The target is a type II toxin-antitoxin system MqsR family toxin from Planococcaceae.

Target sequence: MEEDEKVVALNKFQMMIRSGKRYFVRRNRNGVSHIQQLADLGITNIEEAWEIILELEVGHCVGGPQYDWDDRSLGRVVWIYKVEVNEIITYIKLKDEELIRGCVCISFHEDQP

Starting nanobody, numbered sequentially along the chain: QVQLVESGGGLVQAGGSLRLSCAASRRTSVGLIIAWFRQAPGKEREFVAKITWNLGRTTYGDSVKGRFTISRDNAEYLVYLQMDSLKPEDTAVYYCAARSPVRSGNDESEFQYWGQGTQVTVSS

All structures and outcomes here are computed, and none has been tested by experiment.

The first variant changes the binder's V to L at position 102 and Q to H at position 112. Predicted affinity falls sharply. In CDR3, V102 rests against the target's helical residues I52 and E55, while Q112 makes no lasting contact. The variant cannot be placed reliably on the target, perhaps because leucine is too long for that spot. The starting design remains the parent.

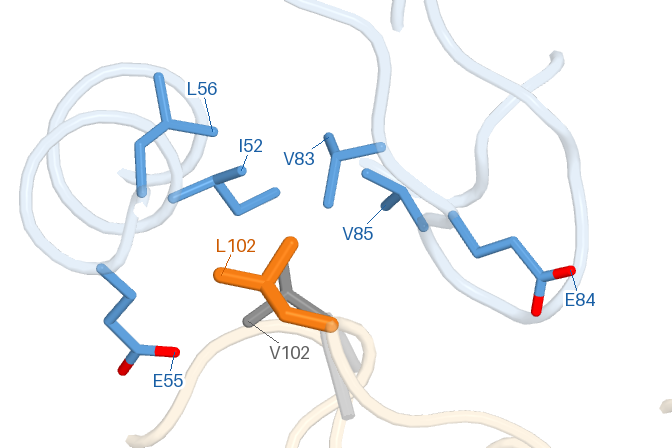
V to L at position 102 near target I52 and E55, with the old side chain gray, the new one orange and target residues blue. Only one of the repeated predictions is pictured each time, with dashes for its possible hydrogen bonds; the discussion ignores those that don't recur across predictions.

The next variant carries S to D at position 29, V to I at 30, G to F at 31 and L to P at 55. Predicted affinity drops steeply. The mutated CDR1 residues originally at most graze target E48, whereas L55 in CDR2 lies against target L41 and G42. No dependable binding mode remains. Proline may distort CDR2, and aspartate may be repelled by this acidic surface.

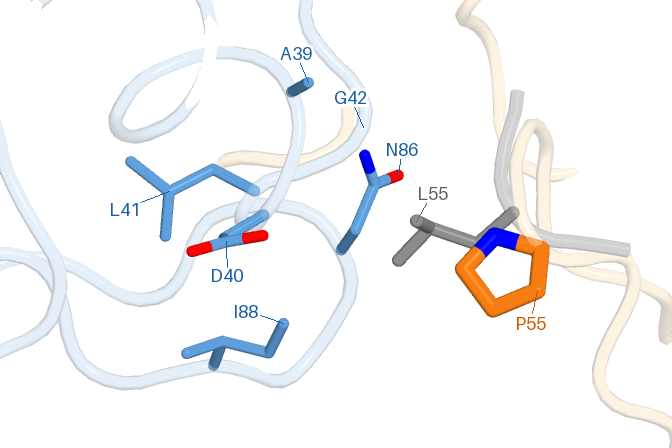
L to P at position 55, beside target L41 and G42.

Combining L to F at position 55 with S to R at position 100 also brings a large fall in predicted affinity. The parent's S100 hydrogen-bonds to target E55. Arginine might seem a natural partner for that glutamate, but both new residues are bulkier, and the model finds no convincing complex.

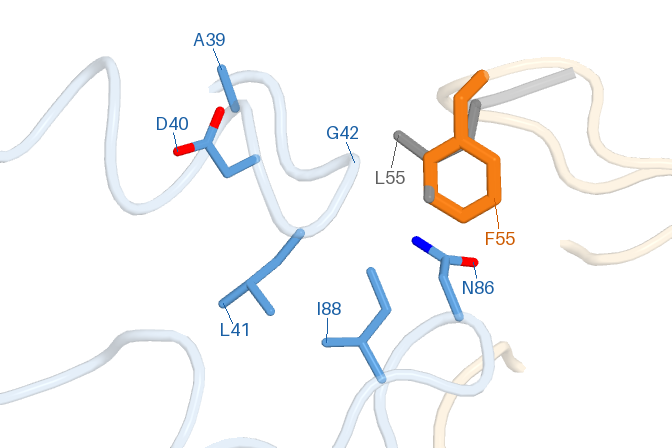
L to F at position 55 near target L41 and G42, with the variant overlaid on the parent's pose.

With P to L at position 101 and G to I at position 105, predicted affinity falls a long way. The binder's P101 touches target N86, and their backbones share a hydrogen bond; G105 only brushes target E87. Larger side chains could disrupt this close approach of CDR3, though the variant's placement is too uncertain to tell.

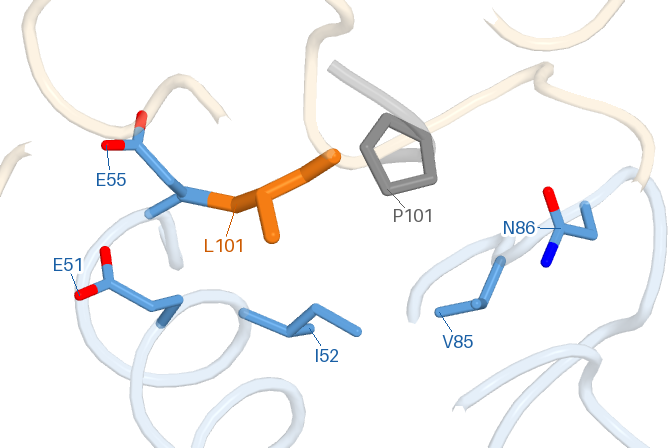
P to L at position 101, near target V85 and N86.

The fifth variant changes T to V at position 52 and N to R at position 54, both in CDR2. Predicted affinity rises. Where threonine hardly reaches target N86, valine sits against N86 and E87. Arginine keeps asparagine's hydrogen bond to the backbone of target G42, and its long, positive side chain adds contact with T44 and a salt bridge to E48. Either mutation may contribute, and both pass into the new parent.

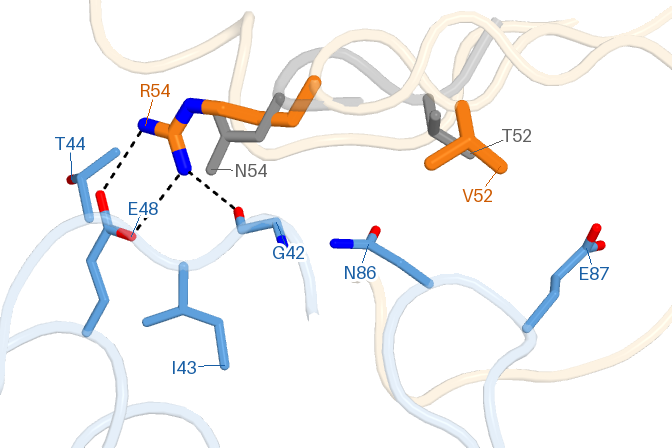
N to R at position 54 and T to V at position 52, with target G42, T44, E48, N86 and E87.

Next come I to F at position 33, V to A at 52, L to A at 55 and R to L at 57. Predicted affinity is far lower. The binder's I33 and R57 lightly touch the target's N86–E87 loop, while V52 and L55 supply firmer packing. Trimming both to alanine plausibly removes support, and no clear docking arrangement emerges.

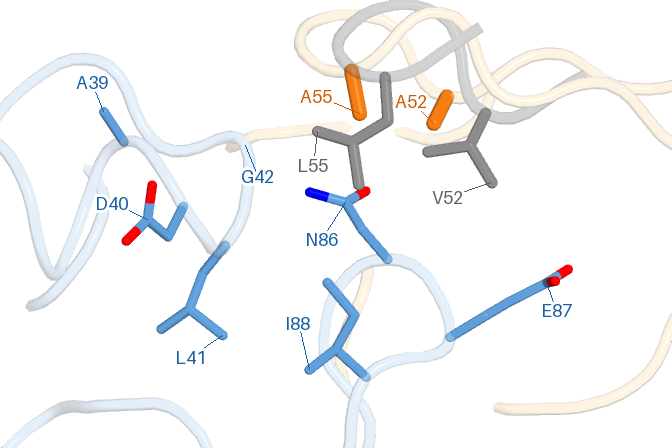
L to A at position 55 and V to A at position 52, near target L41, G42, N86 and E87.

Pairing L to F at position 55 with V to N at position 102 lowers predicted affinity greatly. Both binder residues provide nonpolar packing in the parent, at target L41 and G42 and at I52 and E55 respectively. The complex again becomes uncertain with phenylalanine present, but polar asparagine beside target I52 could be equally responsible.

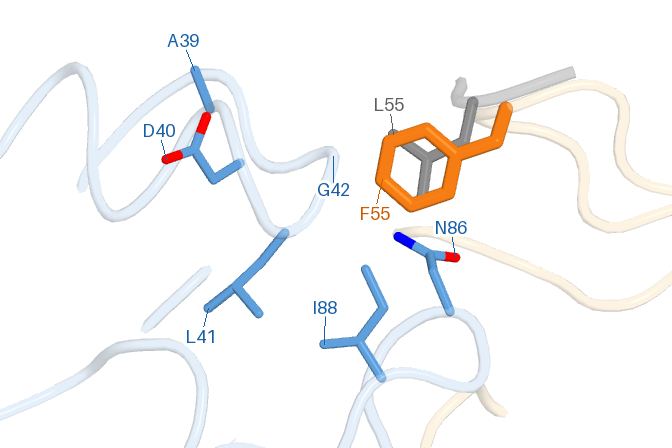
L to F at position 55, with target L41, G42, N86 and I88.

Another variant has V to Q at position 52, R to Y at 57, V to K at 102 and Q to R at 112. Predicted affinity plunges. Compact valines facing target N86 and I52 give way to long, polar side chains, and no trustworthy pose is found. Added positive charge does not seem to compensate, even on an acidic surface.

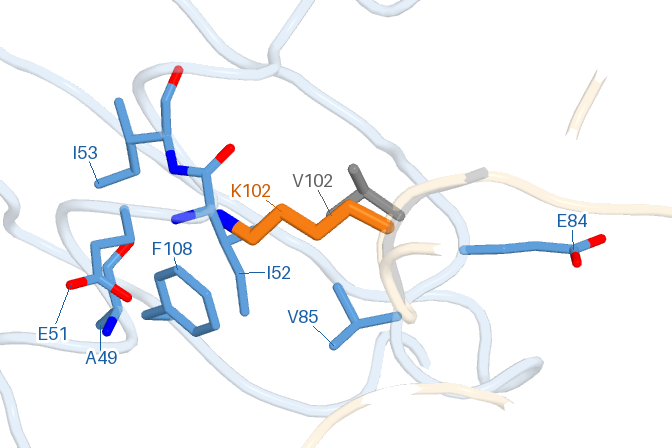
V to K at position 102 near target E51, I52 and V85, with the variant superimposed on the parent's pose.

Changing R to N at position 54 and L to P at position 55 causes a steep fall in predicted affinity. Asparagine cannot form arginine's salt bridge to target E48. However, the starting design docks with N54, so proline is the likelier reason this variant has no settled position.

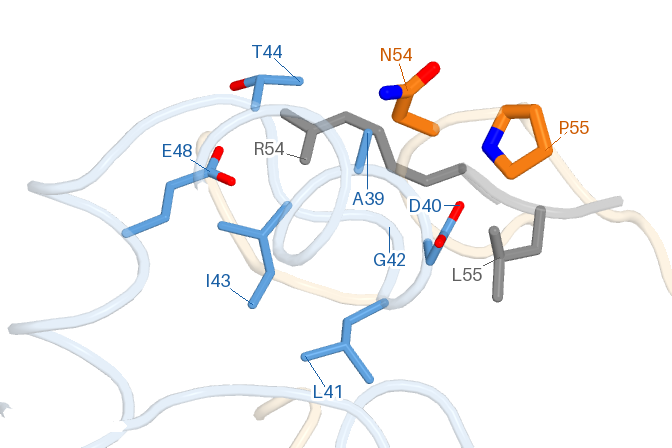
R to N at position 54 and L to P at position 55, near target L41, G42, T44 and E48.

For K to W at position 50 with R to K at position 54, predicted affinity is much reduced. The parent's K50 forms a salt bridge with target E87, which tryptophan cannot replace. Lysine at 54 keeps the charge but may not bridge target G42 and E48 as arginine does. The resulting complex is too doubtful to separate these effects.

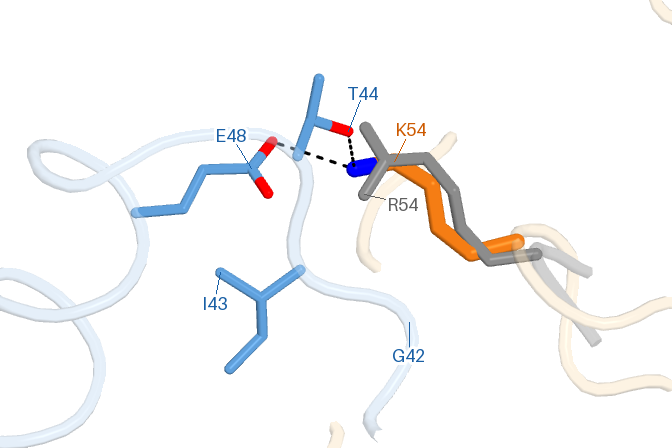
R to K at position 54, with target G42, T44 and E48.

The following variant changes P to A at position 101 and G to A at position 105. Predicted affinity rises. A101 preserves the packing and backbone hydrogen bond with target N86. Whereas glycine has no stable contact in this parent, A105 nestles against target E57, G59 and H60, hydrogen-bonding through its backbone to E57 and H60.

Elsewhere, binder R99 gains a salt bridge to target E84, the backbone of R103 bonds to H60, and L55 reaches N86. Binder R54 loses contact with target T44, and S100 loses its hydrogen bond to E55. The pattern suggests that CDR3 settles into a better fit, and both alanines are carried forward.

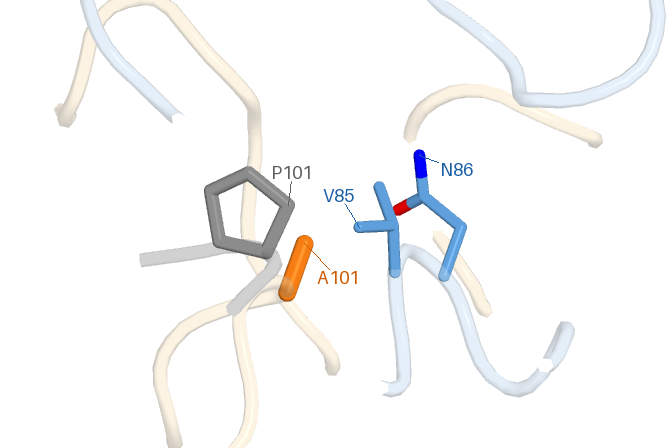
P to A at position 101, beside target V85 and N86.

With W to L at position 53, R to K at 57, S to K at 100 and D to P at 107, predicted affinity rises again. The contacts do not explain why. Binder positions 53 and 107 make no persistent contact before or after, and position 100 still only skims target E55. Position 57 even trades a salt bridge to target E87 for a glancing touch. Greater net positive charge or altered loop shape might help. This variant becomes the parent.

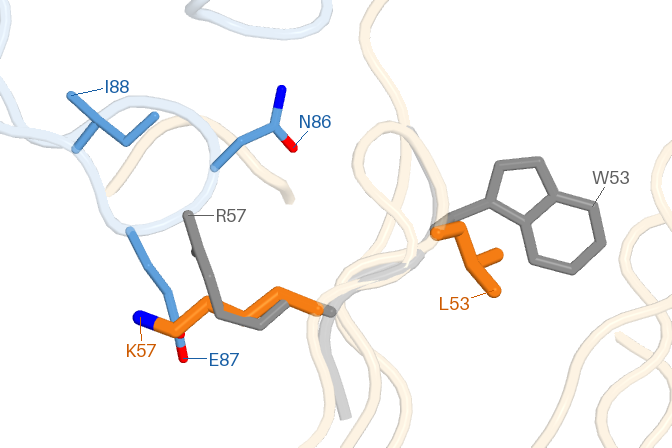
R to K at position 57 and W to L at position 53, with target N86, E87 and I88.

Mutating S to R at position 104 and A to G at position 105 makes predicted affinity fall. Arginine replaces serine's hydrogen bond to target E57 with packing there and salt bridges to E55 and E57. Glycine keeps the backbone bond to E57 but loses the bond to H60 and all of alanine's packing. The new charge pairs apparently do not offset that loss.

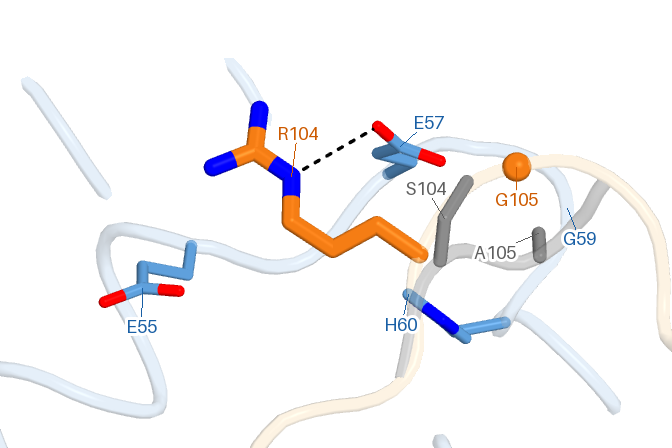
A to G at position 105 and S to R at position 104, with target E55, E57, G59 and H60.

A variant with R to I at position 54 and A to V at position 105 shows a large fall in predicted affinity. Isoleucine still touches target G42 but can make neither the hydrogen bond to it nor the salt bridge to E48. Valine retains alanine's packing yet loses the backbone bond to target H60. Nonpolar contact alone seems insufficient.

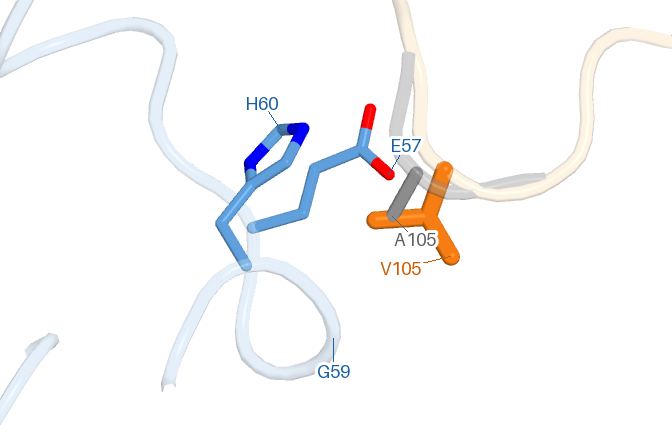
A to V at position 105, against target E57, G59 and H60.

Predicted affinity also falls with L to T at position 53 and A to G at position 105. Neither residue at 53 engages the target steadily, while glycine again gives up the packing on target E57, G59 and H60 and the bond to H60. The repeated loss suggests that alanine's methyl group helps seat the loop.

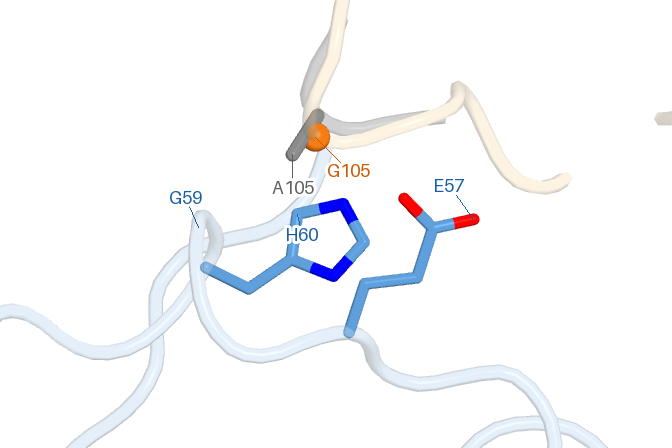
A to G at position 105, near target E57, G59 and H60.

The next variant combines V to R at position 52, L to A at 55, K to R at 57 and A to N at 101. Predicted affinity falls. Binder R52 adds a salt bridge to target E87 and a hydrogen bond to the N86 backbone, and N101 adds hydrogen bonds to E48 and N86. However, binder A55 scarcely reaches target G42 and abandons N86 and I88, R57 loses touch with E87, and R54 loses its packing and hydrogen bond at G42. Releasing that target loop probably outweighs the new polar contacts.

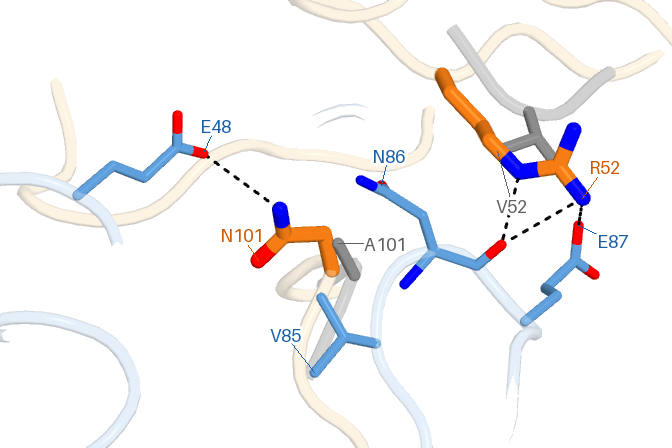
A to N at position 101 and V to R at position 52, with target E48, N86 and E87.

The best design is the twelfth variant, which carries V52, L53, R54, K57, K100, A101, A105 and P107. Its modelled complex is confident, and its predicted affinity is far above that of the start.

Final sequence: QVQLVESGGGLVQAGGSLRLSCAASRRTSVGLIIAWFRQAPGKEREFVAKIVLRLGKTTYGDSVKGRFTISRDNAEYLVYLQMDSLKPEDTAVYYCAARKAVRSANPESEFQYWGQGTQVTVSS

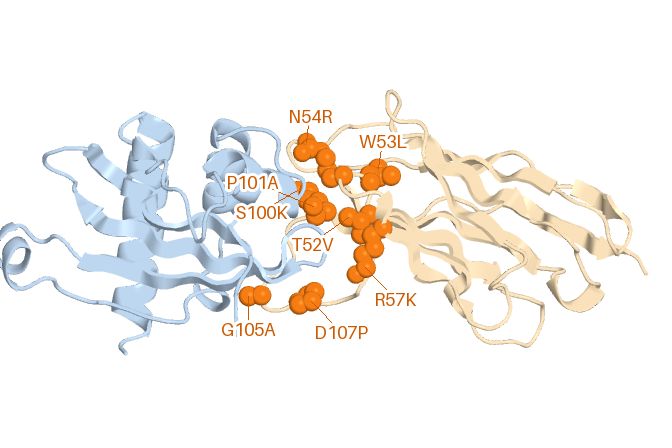
The final complex, with the target pale blue, the binder pale orange and side chains that differ from the start as orange spheres.

On this target, the predictions favor positive side chains placed to meet particular glutamates: binder K50 at E87, R99 at E84 and E87, R103 at E84, and R54 at E48, where arginine also bonds to the G42 backbone. Between these, they favor modest nonpolar residues: binder V30 against target E48 and I52, I33 and V52 against N86 and E87, L55 against G42, N86 and I88, and V102 against I52 and E55. Small residues suit the close approach of CDR3, with binder A101 at target N86, S104 at E57, and A105 against E57, G59 and H60.

Because the mutations come in groups, individual preferences remain inferences. The predictions argue against proline, phenylalanine or alanine at binder position 55, against replacing K50, R54 or V102, and against either shrinking or enlarging A105. Extra salt bridges are not expected to help when they come at the cost of close packing and backbone hydrogen bonds.